The target was the BFD-like [2Fe-2S] binding domain-containing protein from Carboxydocella.

Target sequence: MAGCGQACCSQEGCGEKNQIPRCPICGNEGQPVSPRTLRNLLKTGLIEQIVEEDYHLCQNPECQVVYFHRELGQIFGRDALTVKVWWKDPGLDVPLCYCKGVTRGQIREAWEKGARTFAEIVKATGAMGGRRCEYENPAGRCCSSAIQAYLQELEGNINFG

Starting minibinder sequence: GLPYYYYYAFQKTILRMIKRLYKKLLKLKGKNSSKKNKKRYKRIKRIYKKLRRKYYKRQKYYRKIFA

The predicted pose of the binder on its target:
């Protein structure tokens, strides 16, 4: 609990000059996400609450919040989605390419069999090319970044050990 | 039944969102001189108007069914 005696409140006008959309629970900066992603992935009973703009995702893997709307005060946690969220759940059964159903485990298996580059992983697993990432990926973007991040993790385990 | 409860809970949620945005619009109207506040005001007003339209459209529909 930060008191107003600290410089952040007394000189700048709290909240109004800082327009960075932050997760209301953990405070980390959010990242924009299309309402189309939410409408496709949230449980049916929640869809009618979704407005046409200003949704953000919470990037913190340790936080239960997946989506939020700053102005409305809406919060959607992991249990509000119909799929597991790849940056919130490290499990091997979690998709990194949702359109093609390619899981973290399948990518690791291809890596263990010698695939190293992004192109080799795509070839070996059938990932990518679904063109529905805005609807199927909880991040509302191409799955390439999720796959690249995981490949970096796998490469780091080899380099470190 | 279950459809009636679902309608009721849903309309309460939308109404709460409308009331929240209305309060924000009142606050921003008093600060409407800055470019940043004008942009935020227009965005919030757009969302507010669409939520109000949705609320009354659903109210009209459900009054026909549950009356």
């Amino acid at each position: 609990m930060a008191g107003c005696g600290q410089a952040c409140c007394s000189q700048e006008g709290c909240g109004e000059k800082n327009q960075i959309p932050r997760c209301p629970i953990c405070g980390n900066e959010g990242q924009p996400v299309s309402p189309r992603t939410l409408r496709n992935l949230l449980k049916t009973g929640l869809i009618e609450q979704i407005v046409e703009e200003d949704y953000h995702l919470c990037q913190n893997p340790e936080c239960q919040v997946v989506y939020f709307h700053r102005e409305l005060g809406q919060i959607f946690g992991r249990d509000a989605l119909t799929v597991k969220v790849w940056w919130k759940d490290p499990g091997l059964d979690v998709p990194l390419c949702y359109c093609k159903g390619v899981t973290r485990g399948q990518i690791r298996e291809a890596w263990e069999k010698g695939a190293r580059t992004f192109a080799e992983i795509v070839k070996a697993t059938g990932a990518m090319g679904g063109r529905r990432c805005e609807y199927e990926n909880p991040a509302g973007r191409c799955c390439s970044s999720a796959i690249q991040a995981y490949l970096q993790e796998l490469e780091g385990n080899i380099n470190f050990g | 039944g279950l459809p009636y409860y679902y309608y009721y809970a849903f309309q309460k949620t939308i109404l709460r969102m409308i009331k929240r945005l209305y309060k924000k619009l009142l606050k921003l109207k008093g600060k409407n001189s800055s470019k940043k506040n004008k942009k935020r005001y227009k965005r919030i007003k757009r969302i507010y108007k669409k939520l109000r339209r949705k609320y009354y459209k659903r109210q009209k529909y459900y009054r026909k069914i549950f009356a």

Every structure here, and every verdict on whether binding rose, fell or held, was computed rather than measured.

The first variant was Arg40Gln/Leu51Ile, both in the binder's second helix. Arg40 had formed a salt bridge with the target's Glu71, and Leu51 had rested against the target's Val51. With these substitutions, the binder was predicted to bind more weakly than the starting design, which remained the incumbent, or best design so far. The variant could not be placed reliably on the target. Glutamine gave up the charge pairing and isoleucine branches closer to the backbone, so either could have been responsible.

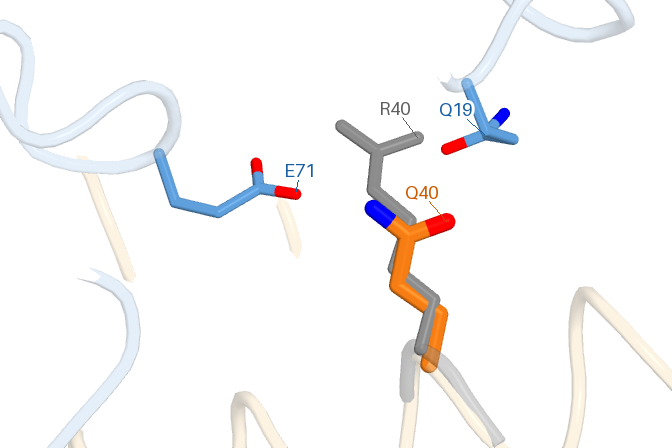
Arg40Gln near target Gln19 and Glu71, with the variant overlaid on the earlier pose and the old side chain gray, the new one orange and target residues blue. These views use one predicted model apiece and draw its polar contacts as dashes; the description keeps to bonds found in a majority of the models.

In Lys31Ala/Ile47Leu, the binder's loop residue Lys31 had made no lasting contact, whereas Ile47, in the second helix, had lain against the target's Val51 and Glu53. Compared with the incumbent, the variant showed a loss of predicted affinity. Its position on the target was uncertain. I suspected that the site was sensitive to the shape of residue 47, though the loop substitution could not be excluded.

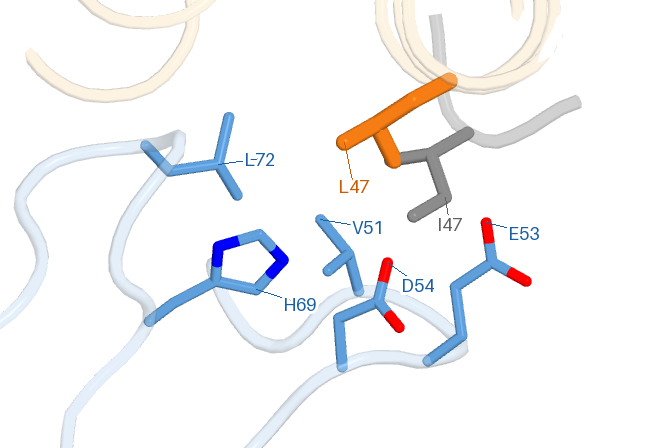
Ile47Leu among target Val51, Glu53, Asp54, His69 and Leu72.

Tyr6Asn/Ile47Gln changed the same isoleucine along with Tyr6, a first-helix residue with no persistent target contact. Together they compromised the computed affinity. Again no dependable binding mode emerged. A polar amide would be a poor partner for the target's Val51, and both results fitted a preference for isoleucine, although neither isolated it.

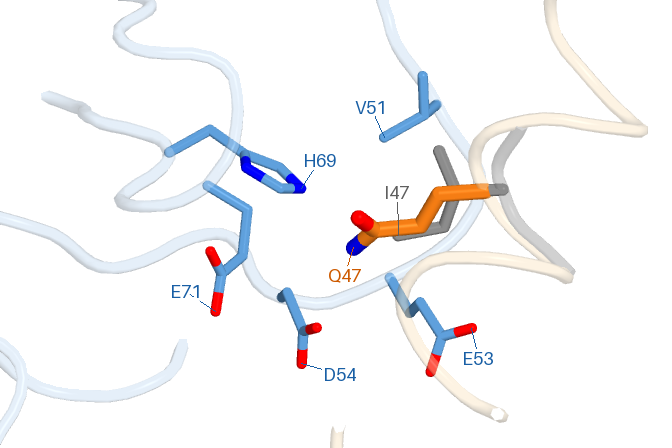
Ile47Gln, overlaid on the earlier pose, with target Val51, Glu53, Asp54, His69 and Glu71.

Lys24Leu replaced a first-helix lysine that had both leaned on the target's Glu71 and formed a salt bridge with it. The modelled grip on the target loosened, and the complex was no longer well defined. This substitution came alone, so the loss belonged to position 24. Leucine could offer a greasy surface but nothing to balance a carboxylate, suggesting that the charge mattered.

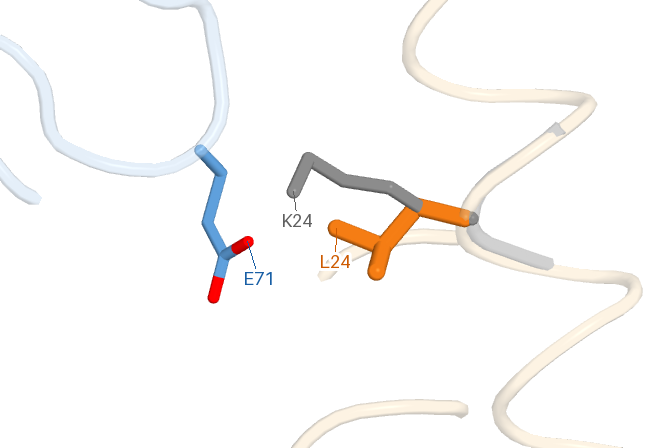
Lys24Leu beside target Glu71, with the variant overlaid on the earlier pose.

Lys36Glu/Arg46His altered two second-helix residues: Lys36 had touched the target's Gln19, and Arg46 had made a salt bridge with its Glu53. Predicted affinity was similar to the incumbent's, and the pair was not kept. Glu36 only grazed the target's Lys17 and Gln19, and His46 hardly reached Glu53. Either that salt bridge was worth little, or a gain at one position masked a loss at the other.

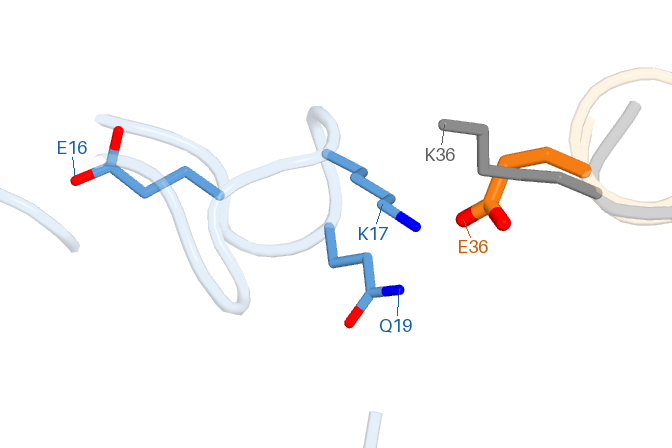
Lys36Glu near target Glu16, Lys17 and Gln19.

In Tyr6Asp/Lys54Tyr, the binder's Tyr6 had no stable contact to lose, but Lys54, in the second helix, had engaged the target's Glu48 through both a backbone hydrogen bond and a salt bridge. The pair was predicted to be detrimental to binding. No convincing docked arrangement was found. Tyrosine could not replace the lysine's charge, and the added aspartate may also have been unwelcome against this acidic surface.

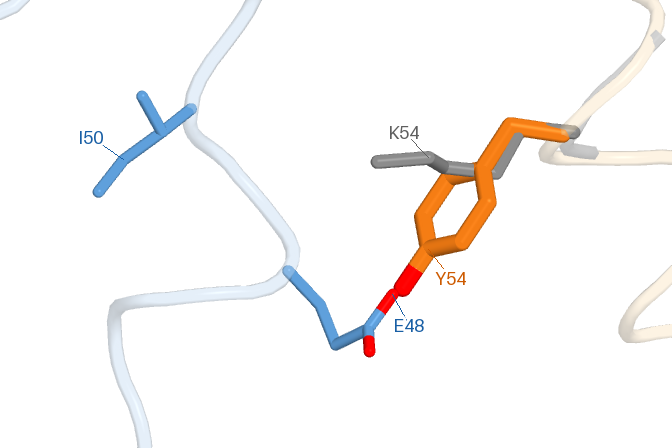
Lys54Tyr, overlaid on the earlier pose, beside target Glu48 and Ile50.

Lys36Asp on its own replaced the binder lysine that had lain against the target's Gln19. The design became a tighter binder in the prediction and took over as incumbent. Asp36 merely brushed the target's Glu16 and Lys17, and the binder's Lys54 lost its salt bridge to Glu48, so the contacts did not explain the gain. Removing a positive charge near the target's Lys17 may have helped, in which case His46 might have hidden a similar benefit from Glu36 earlier.

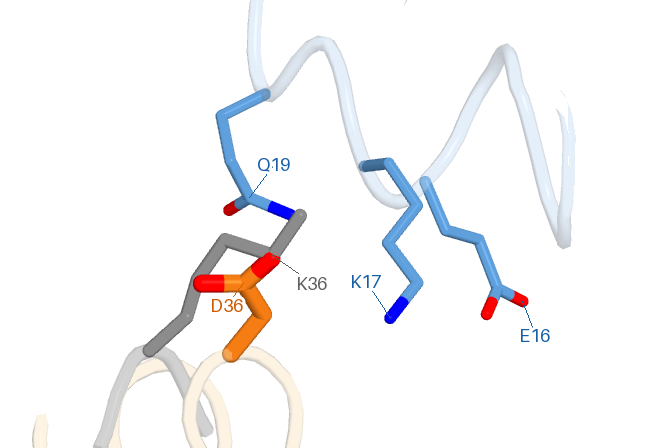
Lys36Asp near target Glu16, Lys17 and Gln19.

Lys54Arg/Arg58Lys swapped two basic residues a turn apart in the second helix. Lys54 still had its hydrogen bond to the backbone of the target's Glu48, and Arg58 had a salt bridge to that residue's side chain. Against the incumbent, the variant showed a gain in predicted affinity, and both substitutions were carried forward. Arg54 hydrogen-bonded to the target backbone at Glu48 and Ile50 and formed a salt bridge with Glu52. Lys58 kept the bridge to Glu48, and the binder's Ile14 came against the target's Gln49. The guanidinium group, able to serve several acceptors at once, was the likely source of the gain, though it was not tested separately.

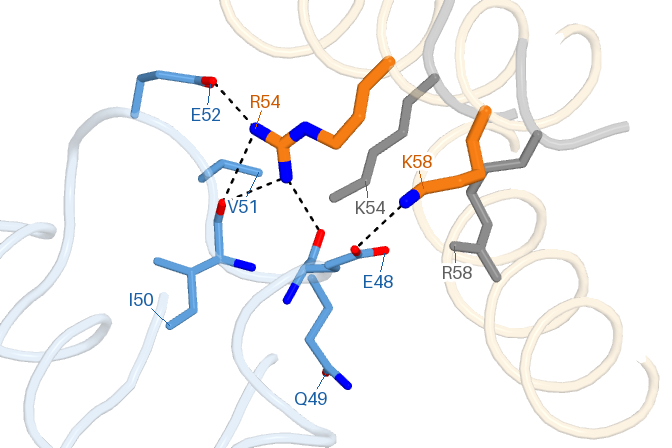
Lys54Arg/Arg58Lys along the target stretch from Glu48 to Glu52.

Arg63Lys fell near the end of the second helix, where the arginine had made no sustained contact with the target. The computed affinity was conserved, and the incumbent stayed. The lysine found no partner either, as one would expect when like replaces like away from the interface.

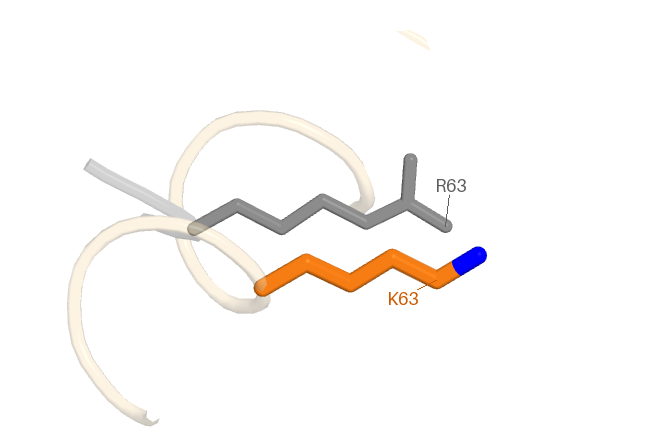
Arg63Lys, with no target residue close enough to be drawn.

Leu21Val/Arg54Asp involved both helices. Leu21, in the first, had nestled against the target's Glu71 and Leu72, while Arg54 had held the target's Glu52 and the backbone of Glu48 and Ile50. The predicted grip loosened greatly, and the variant was dropped. Val21 reached only Leu72, and the binder's Asp54 made no lasting contact. The binder's Ile47 left Val51 and Glu53 for Leu72, and its Arg20 picked up the target's Gly73. A carboxylate facing glutamates and backbone carbonyls was probably repelled, and the shorter valine may have added to the damage.

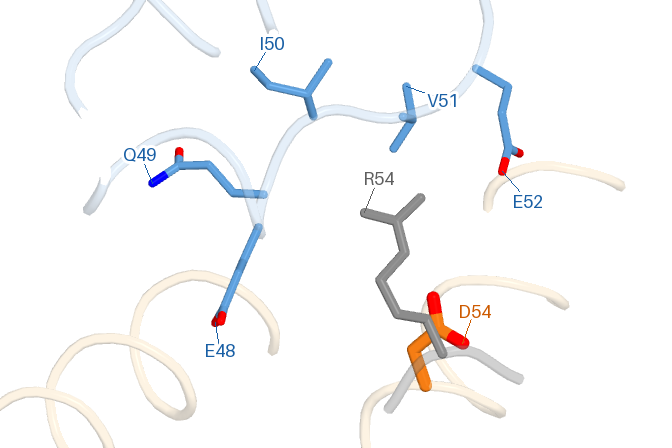
Arg54Asp opposite the target stretch from Glu48 to Glu52.

In Arg20Asn/Arg46Tyr, the first-helix Arg20 had hydrogen-bonded to the target backbone at Glu71 and Leu72 while lying along Leu72, and Arg46 had paired with the target's Glu53. Predicted affinity was far lower than the incumbent's. Asn20 lost hold of the target, Tyr46 only skimmed Glu53, and the binder's Leu21 came away from Glu71. Since the Arg46 bridge had been lost before without obvious cost, I suspected mainly position 20, where asparagine was probably too short to reach the loop.

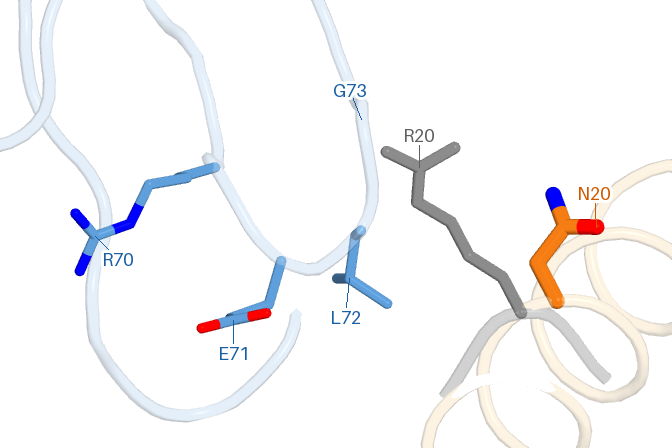
Arg20Asn facing target Arg70, Glu71, Leu72 and Gly73.

Leu21Arg/Arg54Lys replaced the leucine that sat on the target's Glu71 and Leu72, and the arginine that bound Glu52 and the nearby backbone. The combination was predicted to be highly detrimental to binding, and the model gave no trustworthy placement. Lysine at 54 had supported a defined interface in earlier designs, so reversion alone seemed an insufficient explanation. A long, charged side chain at 21 probably disturbed the packing against Leu72 as well.

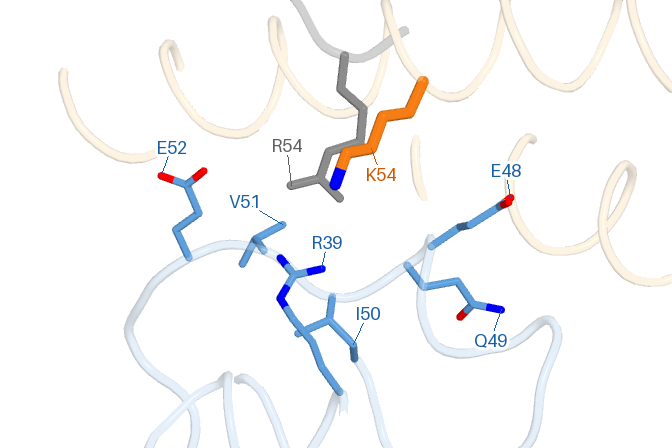
Arg54Lys with target Arg39 and the stretch from Glu48 to Glu52.

Leu2Pro/Phe10Leu lay in the first helix, where Leu2 had been free of regular target contact and Phe10 had rested on the target's Glu48. With both in place, the binder was predicted to bind more tightly, and it became the incumbent. Pro2 stayed clear of the target, Leu10 kept the contact with Glu48, and the binder's Ile14 lost its packing against Gln49. The contacts offered no real explanation. Proline is often comfortable at the start of a helix, and leucine may have fitted more easily than the ring, but neither could be credited alone.

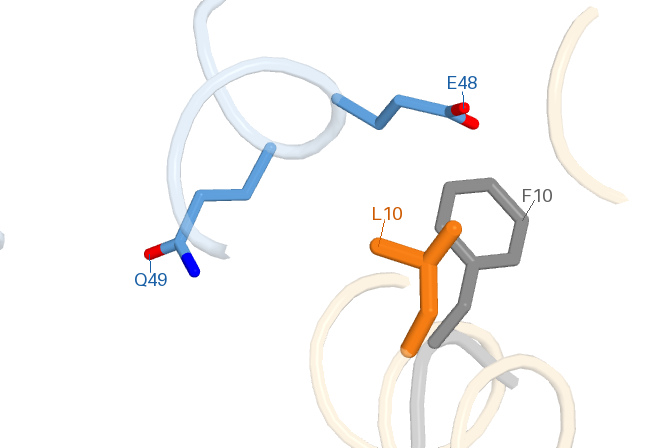
Phe10Leu beside target Glu48 and Gln49.

In Met17Phe/Asp36Ala, the first-helix Met17 had lain against the target's Gln49 and Leu72, and Asp36 had by then settled against the target's Asn18. Relative to the incumbent, the variant suffered a large loss of predicted affinity. How it would sit on the target was unclear. A rigid ring may have crowded a space that flexible methionine fitted, while alanine removed the aspartate that had earlier proved helpful.

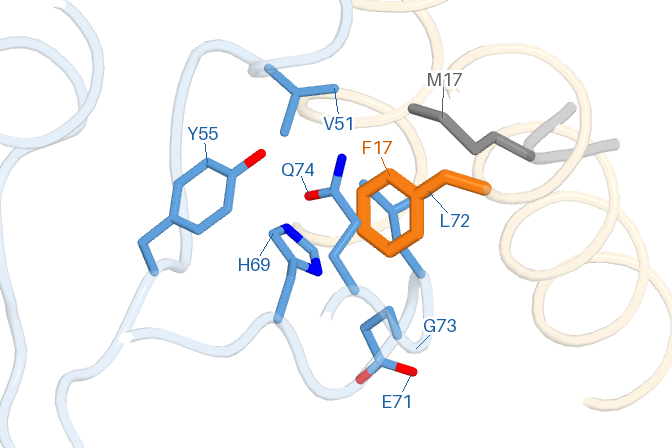
Met17Phe, overlaid on the earlier pose, among target Val51, Tyr55, His69 and Glu71 through Gln74.

Arg40His replaced a binder arginine that had formed a salt bridge with the target's Glu71 but also sat close to the like-charged Arg70. The substitution compromised the computed affinity and was not retained. His40 hydrogen-bonded to Glu71, and the binder's Arg43 was no longer near Arg70. The binder's Tyr6 gained packing and a hydrogen bond with the target's Glu48, and Met17 reached Gln74. These gains apparently did not repay the lost salt bridge, a reading that also fitted the earlier Gln40 variant.

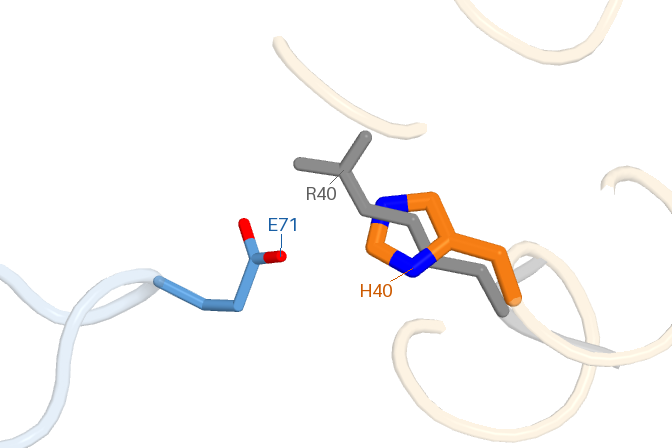
Arg40His beside target Glu71, with the old binder overlaid on the new pose.

Met17Leu/Lys27Ala changed the methionine touching the target's Gln49 and Leu72, together with a first-helix lysine that had no regular partner. The modelled grip neither tightened nor loosened, so the incumbent stood. Leu17 kept Leu72 and traded Gln49 for Gln74, while Ala27 remained out of contact. The binder's Arg40 gained a salt bridge to the target's Glu16, and its Lys50 left the target's Glu52. An aliphatic side chain of about methionine's size appeared sufficient at 17.

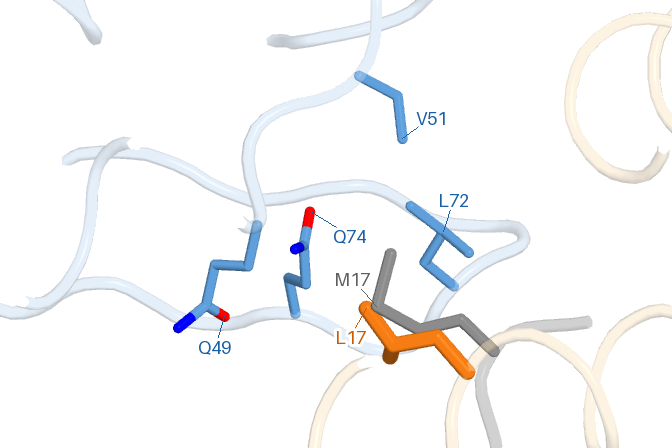
Met17Leu among target Gln49, Val51, Leu72 and Gln74.

Ile14Leu altered a first-helix residue that had only grazed the target's Glu48. Predicted affinity was much the same as the incumbent's, and the substitution was not adopted. Leu14 lightly touched Glu48 and Gln49, and the binder's Leu51 lost its contact with the target's Val51. Position 14 seemed too peripheral for the choice of isomer to matter.

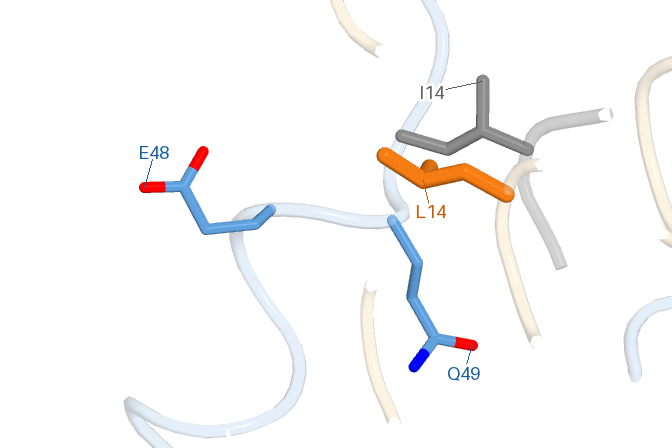
Ile14Leu near target Glu48 and Gln49.

The best design overall therefore carried Leu2Pro/Phe10Leu/Lys36Asp/Lys54Arg/Arg58Lys. It was predicted to bind far better than the starting design, with a confidently modelled interface.

Final sequence: GPPYYYYYALQKTILRMIKRLYKKLLKLKGKNSSKDNKKRYKRIKRIYKKLRRRYYKKQKYYRKIFA

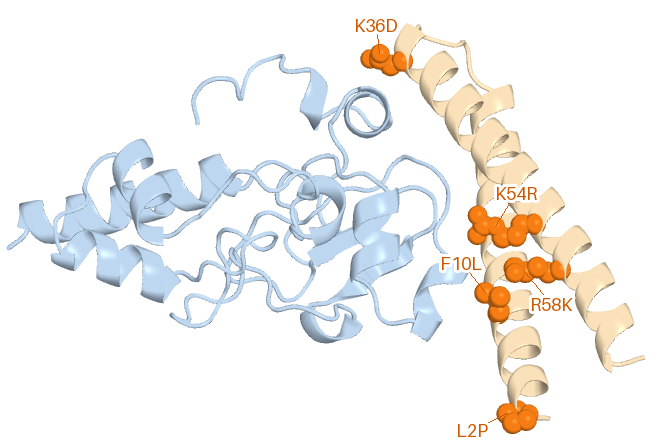
The whole final complex, with the target pale blue, the binder pale orange and side chains that differ from the start shown as orange spheres.

The predictions favored a binder that met two acidic stretches of the target with long basic side chains. At the target's Glu71 and Leu72, this meant Lys24 and Arg40 for salt bridges, each supported by a single substitution, and Arg20 to reach the backbone. Along the target's Glu48 to Glu53, it meant Arg54, bonding to both backbone and Glu52, with Lys58 beside it. The Arg46 bridge to Glu53 looked less important.

Between these charges, the models favored medium-sized aliphatic residues on the binder: methionine or leucine at 17 and leucine at 21 against the target's Leu72, Ile47 and Leu51 against its Val51, and Leu10 against Glu48. Binder position 36 did better with aspartate than lysine, so positive charge was not wanted everywhere. The things to avoid were neutralizing 24 or 40 and, on the less certain evidence of paired substitutions, shortening 20, placing an acid or a ring at 54, putting a ring at 17, or changing the shape or polarity of 21 and 47.